Side-chain requirements for a minibinder against a BrnT family toxin

The target is a BrnT family toxin from Actinomycetes, possibly a single domain of the protein. Its binding site lies mainly across a set of β-strands, with adjoining loops and part of a helix, and presents both aliphatic and charged side chains.

Target sequence: MKERYRFDEASYDAIAGAGLHWTDVQDVLHGKPKVREHIGAVLRIAAQDRRHRWIAVSLIEEDVDNEFLVVSARLLDAAEIAGIERAFREGTKS

The starting design is a helical minibinder of 83 residues: SNETPPQIREKLTRFAEWIERNVKTVAELRRIASDEELAKAPLRAAVGPIKEGDAREVVRRFVLDVAPVLLYKLGREEERARQ

Modelled complex:
């Protein structure tokens, strides 16, 4: 089943406010490898963009199954990156 | 996920769910998200006793990754109420 990601005007504003471009977020949403976490109603996806920067994207599920609205994005810090890279090196996929 | 330590993720999830149930306005949520000290009482209400270092990390991740989504959701609800 394929997840669909939607952007609205607020999405673009939030991404730009973080110093990112919406295409960086698209790279992350379709990138591999990626880390996916559910935090209550929030879906968080972290992956590298085409420039190999680790970015976390926060999304909310729409009323339609498997559709998610992009709400915000940010660069990960060094500690977060180290944790992700250690996890992939140990062979655990998330 | 391995990116977020399991203990932090569990508490963060509990906190996010508590906020969804108990914080009804954008103004209140923005206030909670703006100041670690203002987040402490709601956090302890949601998860009980918590070490200071863990509390700081949970609040940080809440502010960075969760609050923007919950603010968006509440903002949509407030906009609908005005129309």

All structures and outcomes here are predictions, and none comes from measurement. Each round applies one or more swaps to the working design, the best variant so far, and is judged against it.

Round 1 makes L12I/Y72D. Binder Leu12, in helix 1, rests on target Ile39, and Tyr72, in helix 4, covers target Leu69 and Val71. The variant ranks lower and is set aside. Ile12 retains its contact, whereas Asp72 hardly reaches either partner. A carboxylate probably suits this nonpolar patch poorly, although the swaps are not tested separately.

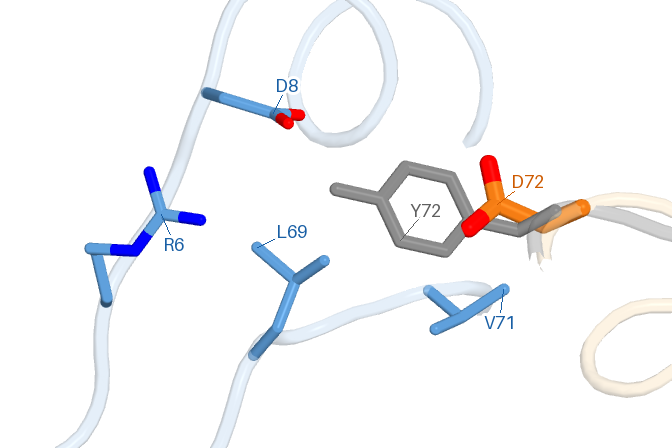
Y72D beside target Leu69 and Val71, with the old side chain gray, the new one orange and target residues blue. In every panel, a dashed line is a polar contact in that particular model; some don't hold up in repeat predictions, and the text doesn't count them.

Round 2 tries E3Y in the binder's N-terminal loop, where Glu3 touches target Val35 and Ile84 and pairs with Arg44, close to the target's acidic Glu37 and Glu80. The rank is essentially unchanged, so Glu3 stays. Tyr3 hydrogen-bonds to Arg44 and packs more widely, perhaps making up for the lost salt bridge.

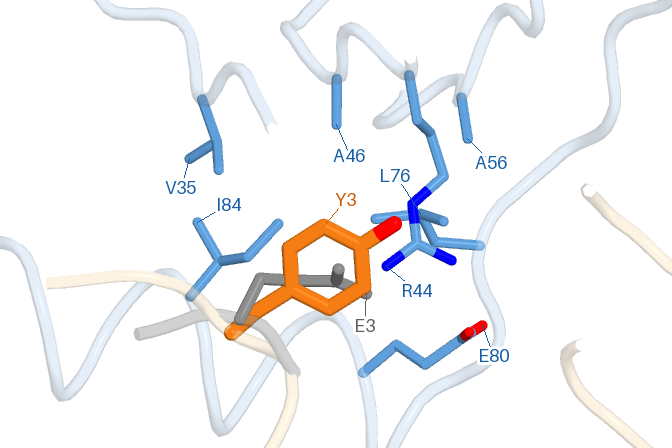
E3Y with target Val35, Arg44, Glu80 and Ile84.

In round 3, T13V alters a helix 1 threonine that only grazes target His38, Ile39 and Gly40. The swap is computed to be favorable and enters the working design. Val13 settles against Ile39. Exchanging a hydroxyl for a methyl preserves the branched shape and likely gives that isoleucine a better hydrophobic partner.

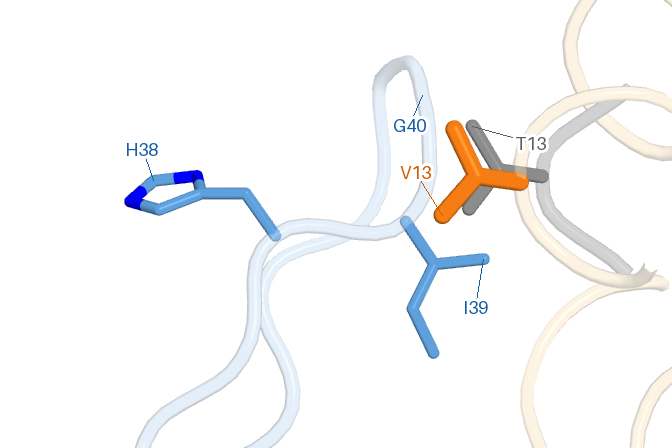
T13V with target His38, Ile39 and Gly40.

Round 4 introduces R60N/D65Q in helix 4. Binder Arg60 forms salt bridges with target Asp77 and Glu80, while binder Asp65 bridges target Arg44 and Arg74 and makes a backbone hydrogen bond to Ser58. The variant is far inferior by the score and is dropped. It cannot be placed reliably on the target, suggesting that one or both charges help anchor the complex.

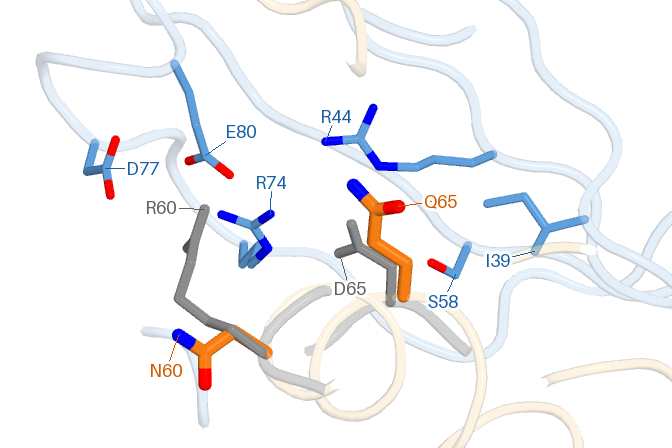
R60N/D65Q overlaid on the earlier pose, with target Arg44, Arg74, Asp77 and Glu80.

Round 5, E36P/I50L, changes a helix 3 residue and a loop residue of the binder, neither in sustained contact with the target. The variant ranks about level and is not adopted. The new residues also stay off the interface, which probably accounts for the result.

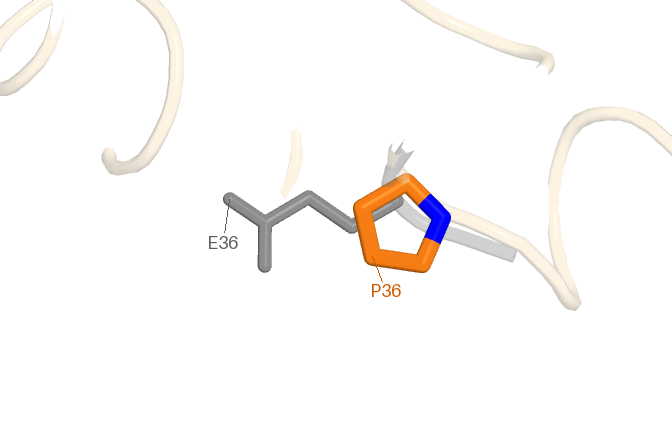
E36P, with no target residue near enough to show.

Round 6 tests E20K in helix 1, where binder Glu20 lies against target Ala41 and hydrogen-bonds to its backbone. This swap is computed to be strongly unfavorable, and Glu20 remains. Lys20 finds no lasting partner, plausibly because lysine cannot accept a hydrogen bond from a backbone amide as a carboxylate can.

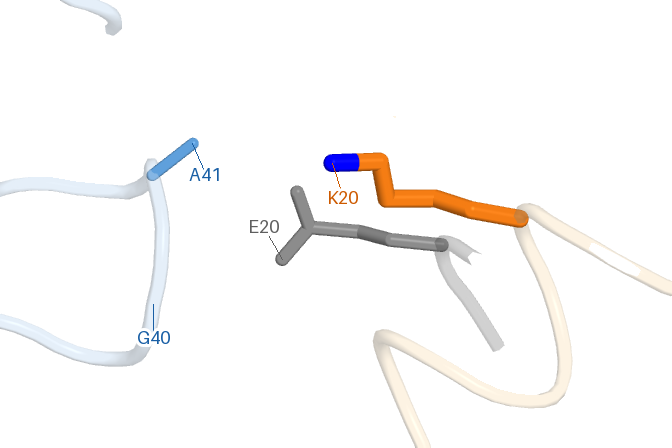
E20K with target Gly40 and Ala41.

Round 7 combines E3D/Y72A. Binder Glu3 pairs with target Arg44 and touches Ile84, and Tyr72 now lies over target Ile60, Leu69 and Val71. By the score the variant is comparable, leaving the working design unchanged. Asp3 reproduces the glutamate's contacts, while Ala72 loses those of the ring, which therefore appears to contribute little overall.

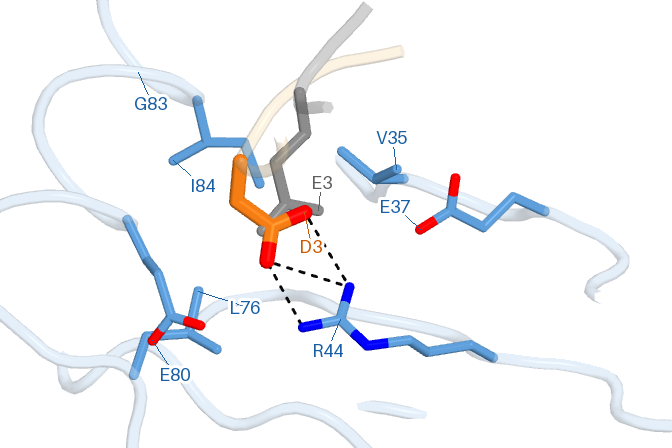
E3D with target Glu37, Arg44, Glu80 and Ile84.

In round 8, R61F/L64Y changes two helix 4 residues: Arg61, which pairs with target Glu80 near the like-charged Arg44 and Arg74, and Leu64, which leans on target Arg74. The variant ranks far lower and is discarded. Phe61 meets Arg44 and Tyr64 meets Arg74, but the salt bridge disappears, as does binder Glu20's hydrogen bond. One or both rings may be bulky enough to shift the binder.

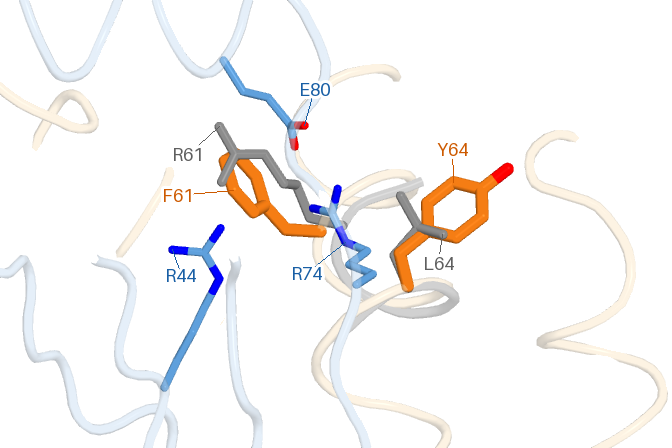
R61F/L64Y with target Arg44, Arg74 and Glu80.

Round 9 applies E20L to the binder glutamate that bonds to the backbone of target Ala41. The result is markedly inferior by the score and is not kept. Leu20 makes no persistent contact. Since both a cationic and a nonpolar replacement fare badly, the missing hydrogen-bond acceptor is the likely common cause.

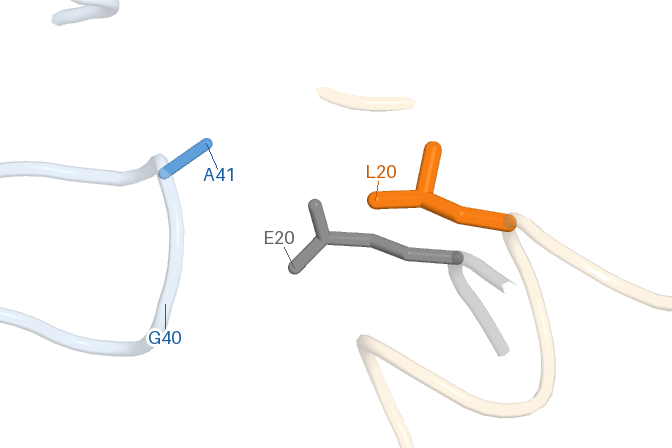
E20L with target Gly40 and Ala41.

Round 10 makes R9L/Y72V. Arg9, in helix 1, just brushes target Glu37, and Tyr72 spans target Ile60, Leu69 and Val71. The variant ranks higher, and both swaps are carried forward. Leu9 lightly touches target Glu37 and Ile39, and Val72 holds on to Val71. Compact aliphatic groups may suit these surfaces, but such sparse contacts do not clearly explain the gain or assign it to either swap.

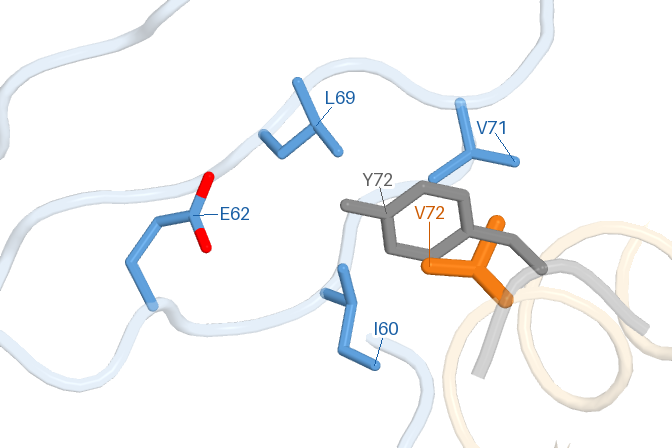
Y72V with target Ile60, Glu62, Leu69 and Val71.

Round 11 examines E3L/V69Y. Binder Glu3 pairs with target Arg44 and makes a backbone hydrogen bond to Glu37; Val69, in helix 4, nestles among target Val42, Ser58, Leu59, Ile60 and Val71. The pair is computed to be highly unfavorable and is rejected. Leu3 disengages, Tyr69 contacts target Ala41, Val42 and Ile60, and binder Glu20 loses its hydrogen bond. As position 3 tolerates other swaps, an oversized ring at 69 is the likelier cause.

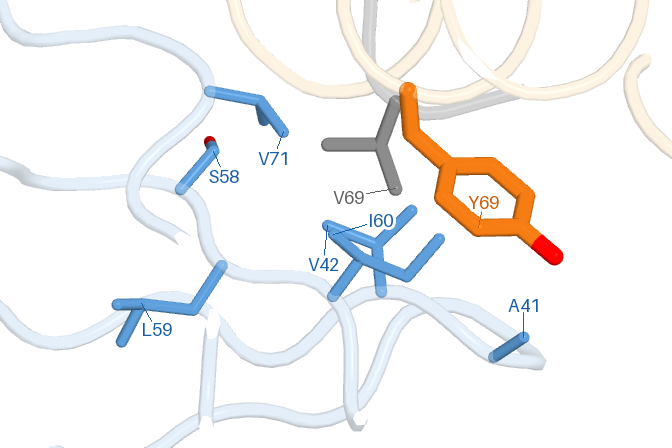
V69Y with target Ala41, Val42, Ser58, Ile60 and Val71.

Round 12 introduces E3D/R61L. Binder Glu3 and Arg61 form salt bridges with target Arg44 and Glu80, respectively, and each also sits near like charges. Superior by the score, this variant becomes the working design. Asp3 has no stable contact, Leu61 only skims target Arg74 and Glu80, and binder Leu9 and Glu20 gain packing against target Glu37 and Gly40. Relief of repulsion may outweigh the lost bridges, though neither swap is isolated.

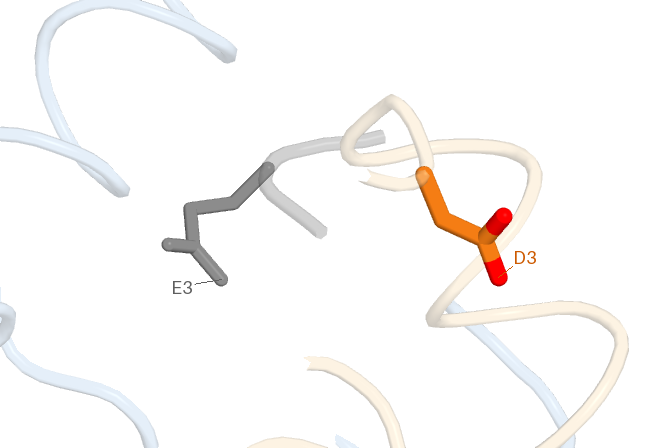
E3D with the old binder overlaid on the new pose and no target residue near enough to show.

In round 13, E20Y/D65Y replaces binder Glu20, which contacts target Gly40 and Ala41, and Asp65, the partner of target Arg44 and Arg74. The variant ranks much lower and is abandoned. No dependable binding geometry emerges. Losing both carboxylates probably removes key polar anchors, although the sensitivity of position 20 leaves the share of position 65 uncertain.

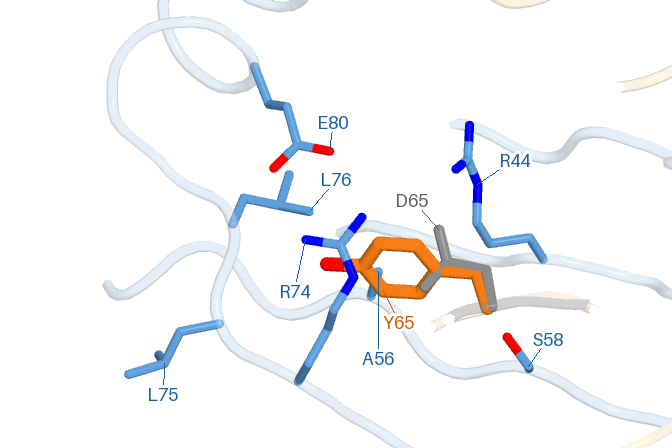
D65Y overlaid on the earlier pose, with target Arg44, Ser58 and Arg74.

Round 14 tries K73V, at a helix 4 lysine lying against target Ala41 and Ile60. The swap is computed to be roughly neutral, and Lys73 stays. Val73 still meets Ile60, suggesting that nonpolar contact matters more here than charge.

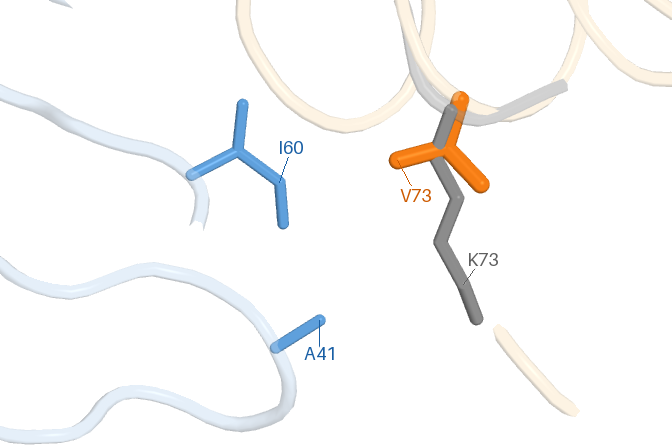
K73V with target Ala41 and Ile60.

Round 15 makes L9Q/D54A. Binder Leu9 contacts target Glu37 and Ile39, while Asp54, in helix 4, has no regular partner on the target. The rank scarcely moves, and neither swap is retained. Ala54 remains unengaged. Gln9 keeps Glu37 and hydrogen-bonds to target Arg44, possibly offsetting its lost packing against Ile39.

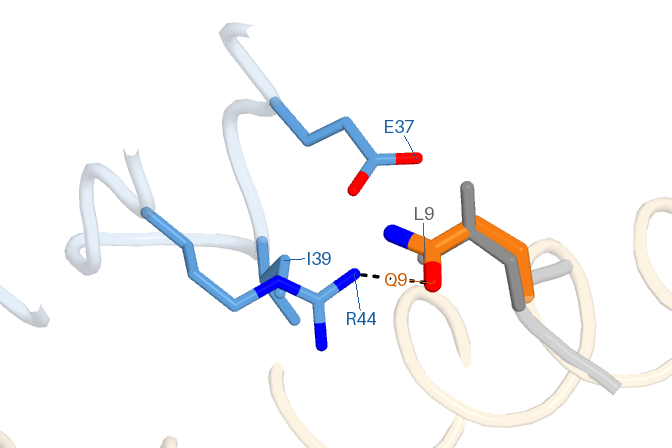
L9Q with target Glu37, Ile39 and Arg44.

Round 16 tests P68N, at a helix 4 proline in marginal contact with target Val71 and Ser72. The variant is about equal by the score, so Pro68 stays. Asn68 merely grazes Val71, consistent with a peripheral position.

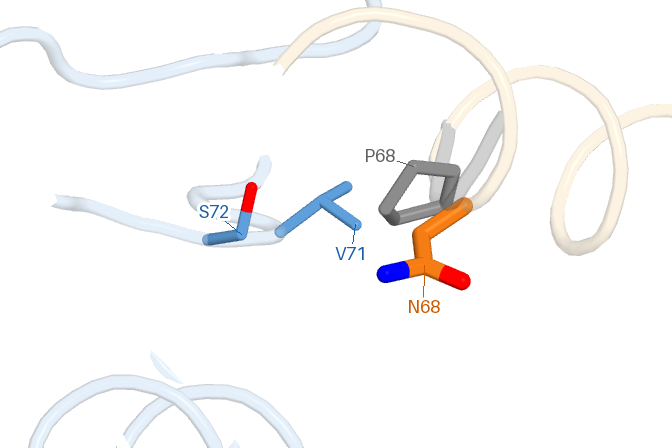
P68N with target Val71 and Ser72.

The best design overall is that of round 12, which carries E3D/R9L/T13V/R61L/Y72V, ranks far higher than the start and has a confidently predicted interface.

Final sequence: SNDTPPQILEKLVRFAEWIERNVKTVAELRRIASDEELAKAPLRAAVGPIKEGDAREVVRLFVLDVAPVLLVKLGREEERARQ

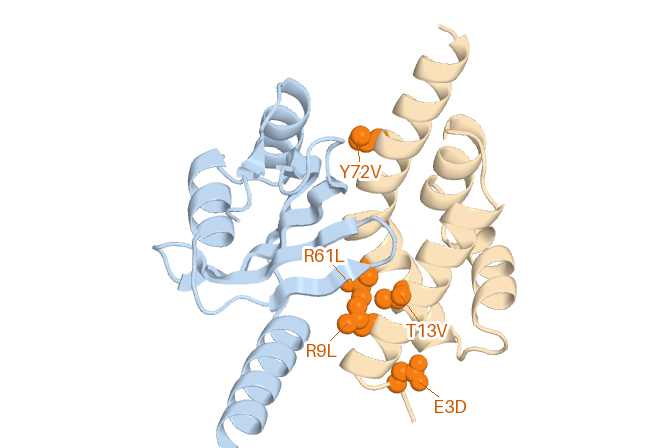
The final complex, with the target pale blue, the binder pale orange and side chains differing from the start as orange spheres.

The predictions favor a binder that covers target Ile39 with aliphatic side chains, here Leu12, Val13, Ala16 and Val66, and fits a compact Val69 among target Val42, Ile60 and Val71. Around this core they favor a hydrogen-bond acceptor, Glu20, facing the backbone of target Ala41. They also favor binder Asp65 against target Arg44 and Arg74, and binder Arg60 against target Asp77, although that evidence comes from paired swaps. Binder positions 3, 9, 68 and 73 allow some variety, a small nonpolar residue suffices at 72, and leucine is accommodated at 61. The clearest change to avoid is loss of the acceptor at 20. The paired swaps also argue against neutralizing 60 and 65 together, placing an acid at 72, and introducing aromatic rings at 69 or jointly at 61 and 64.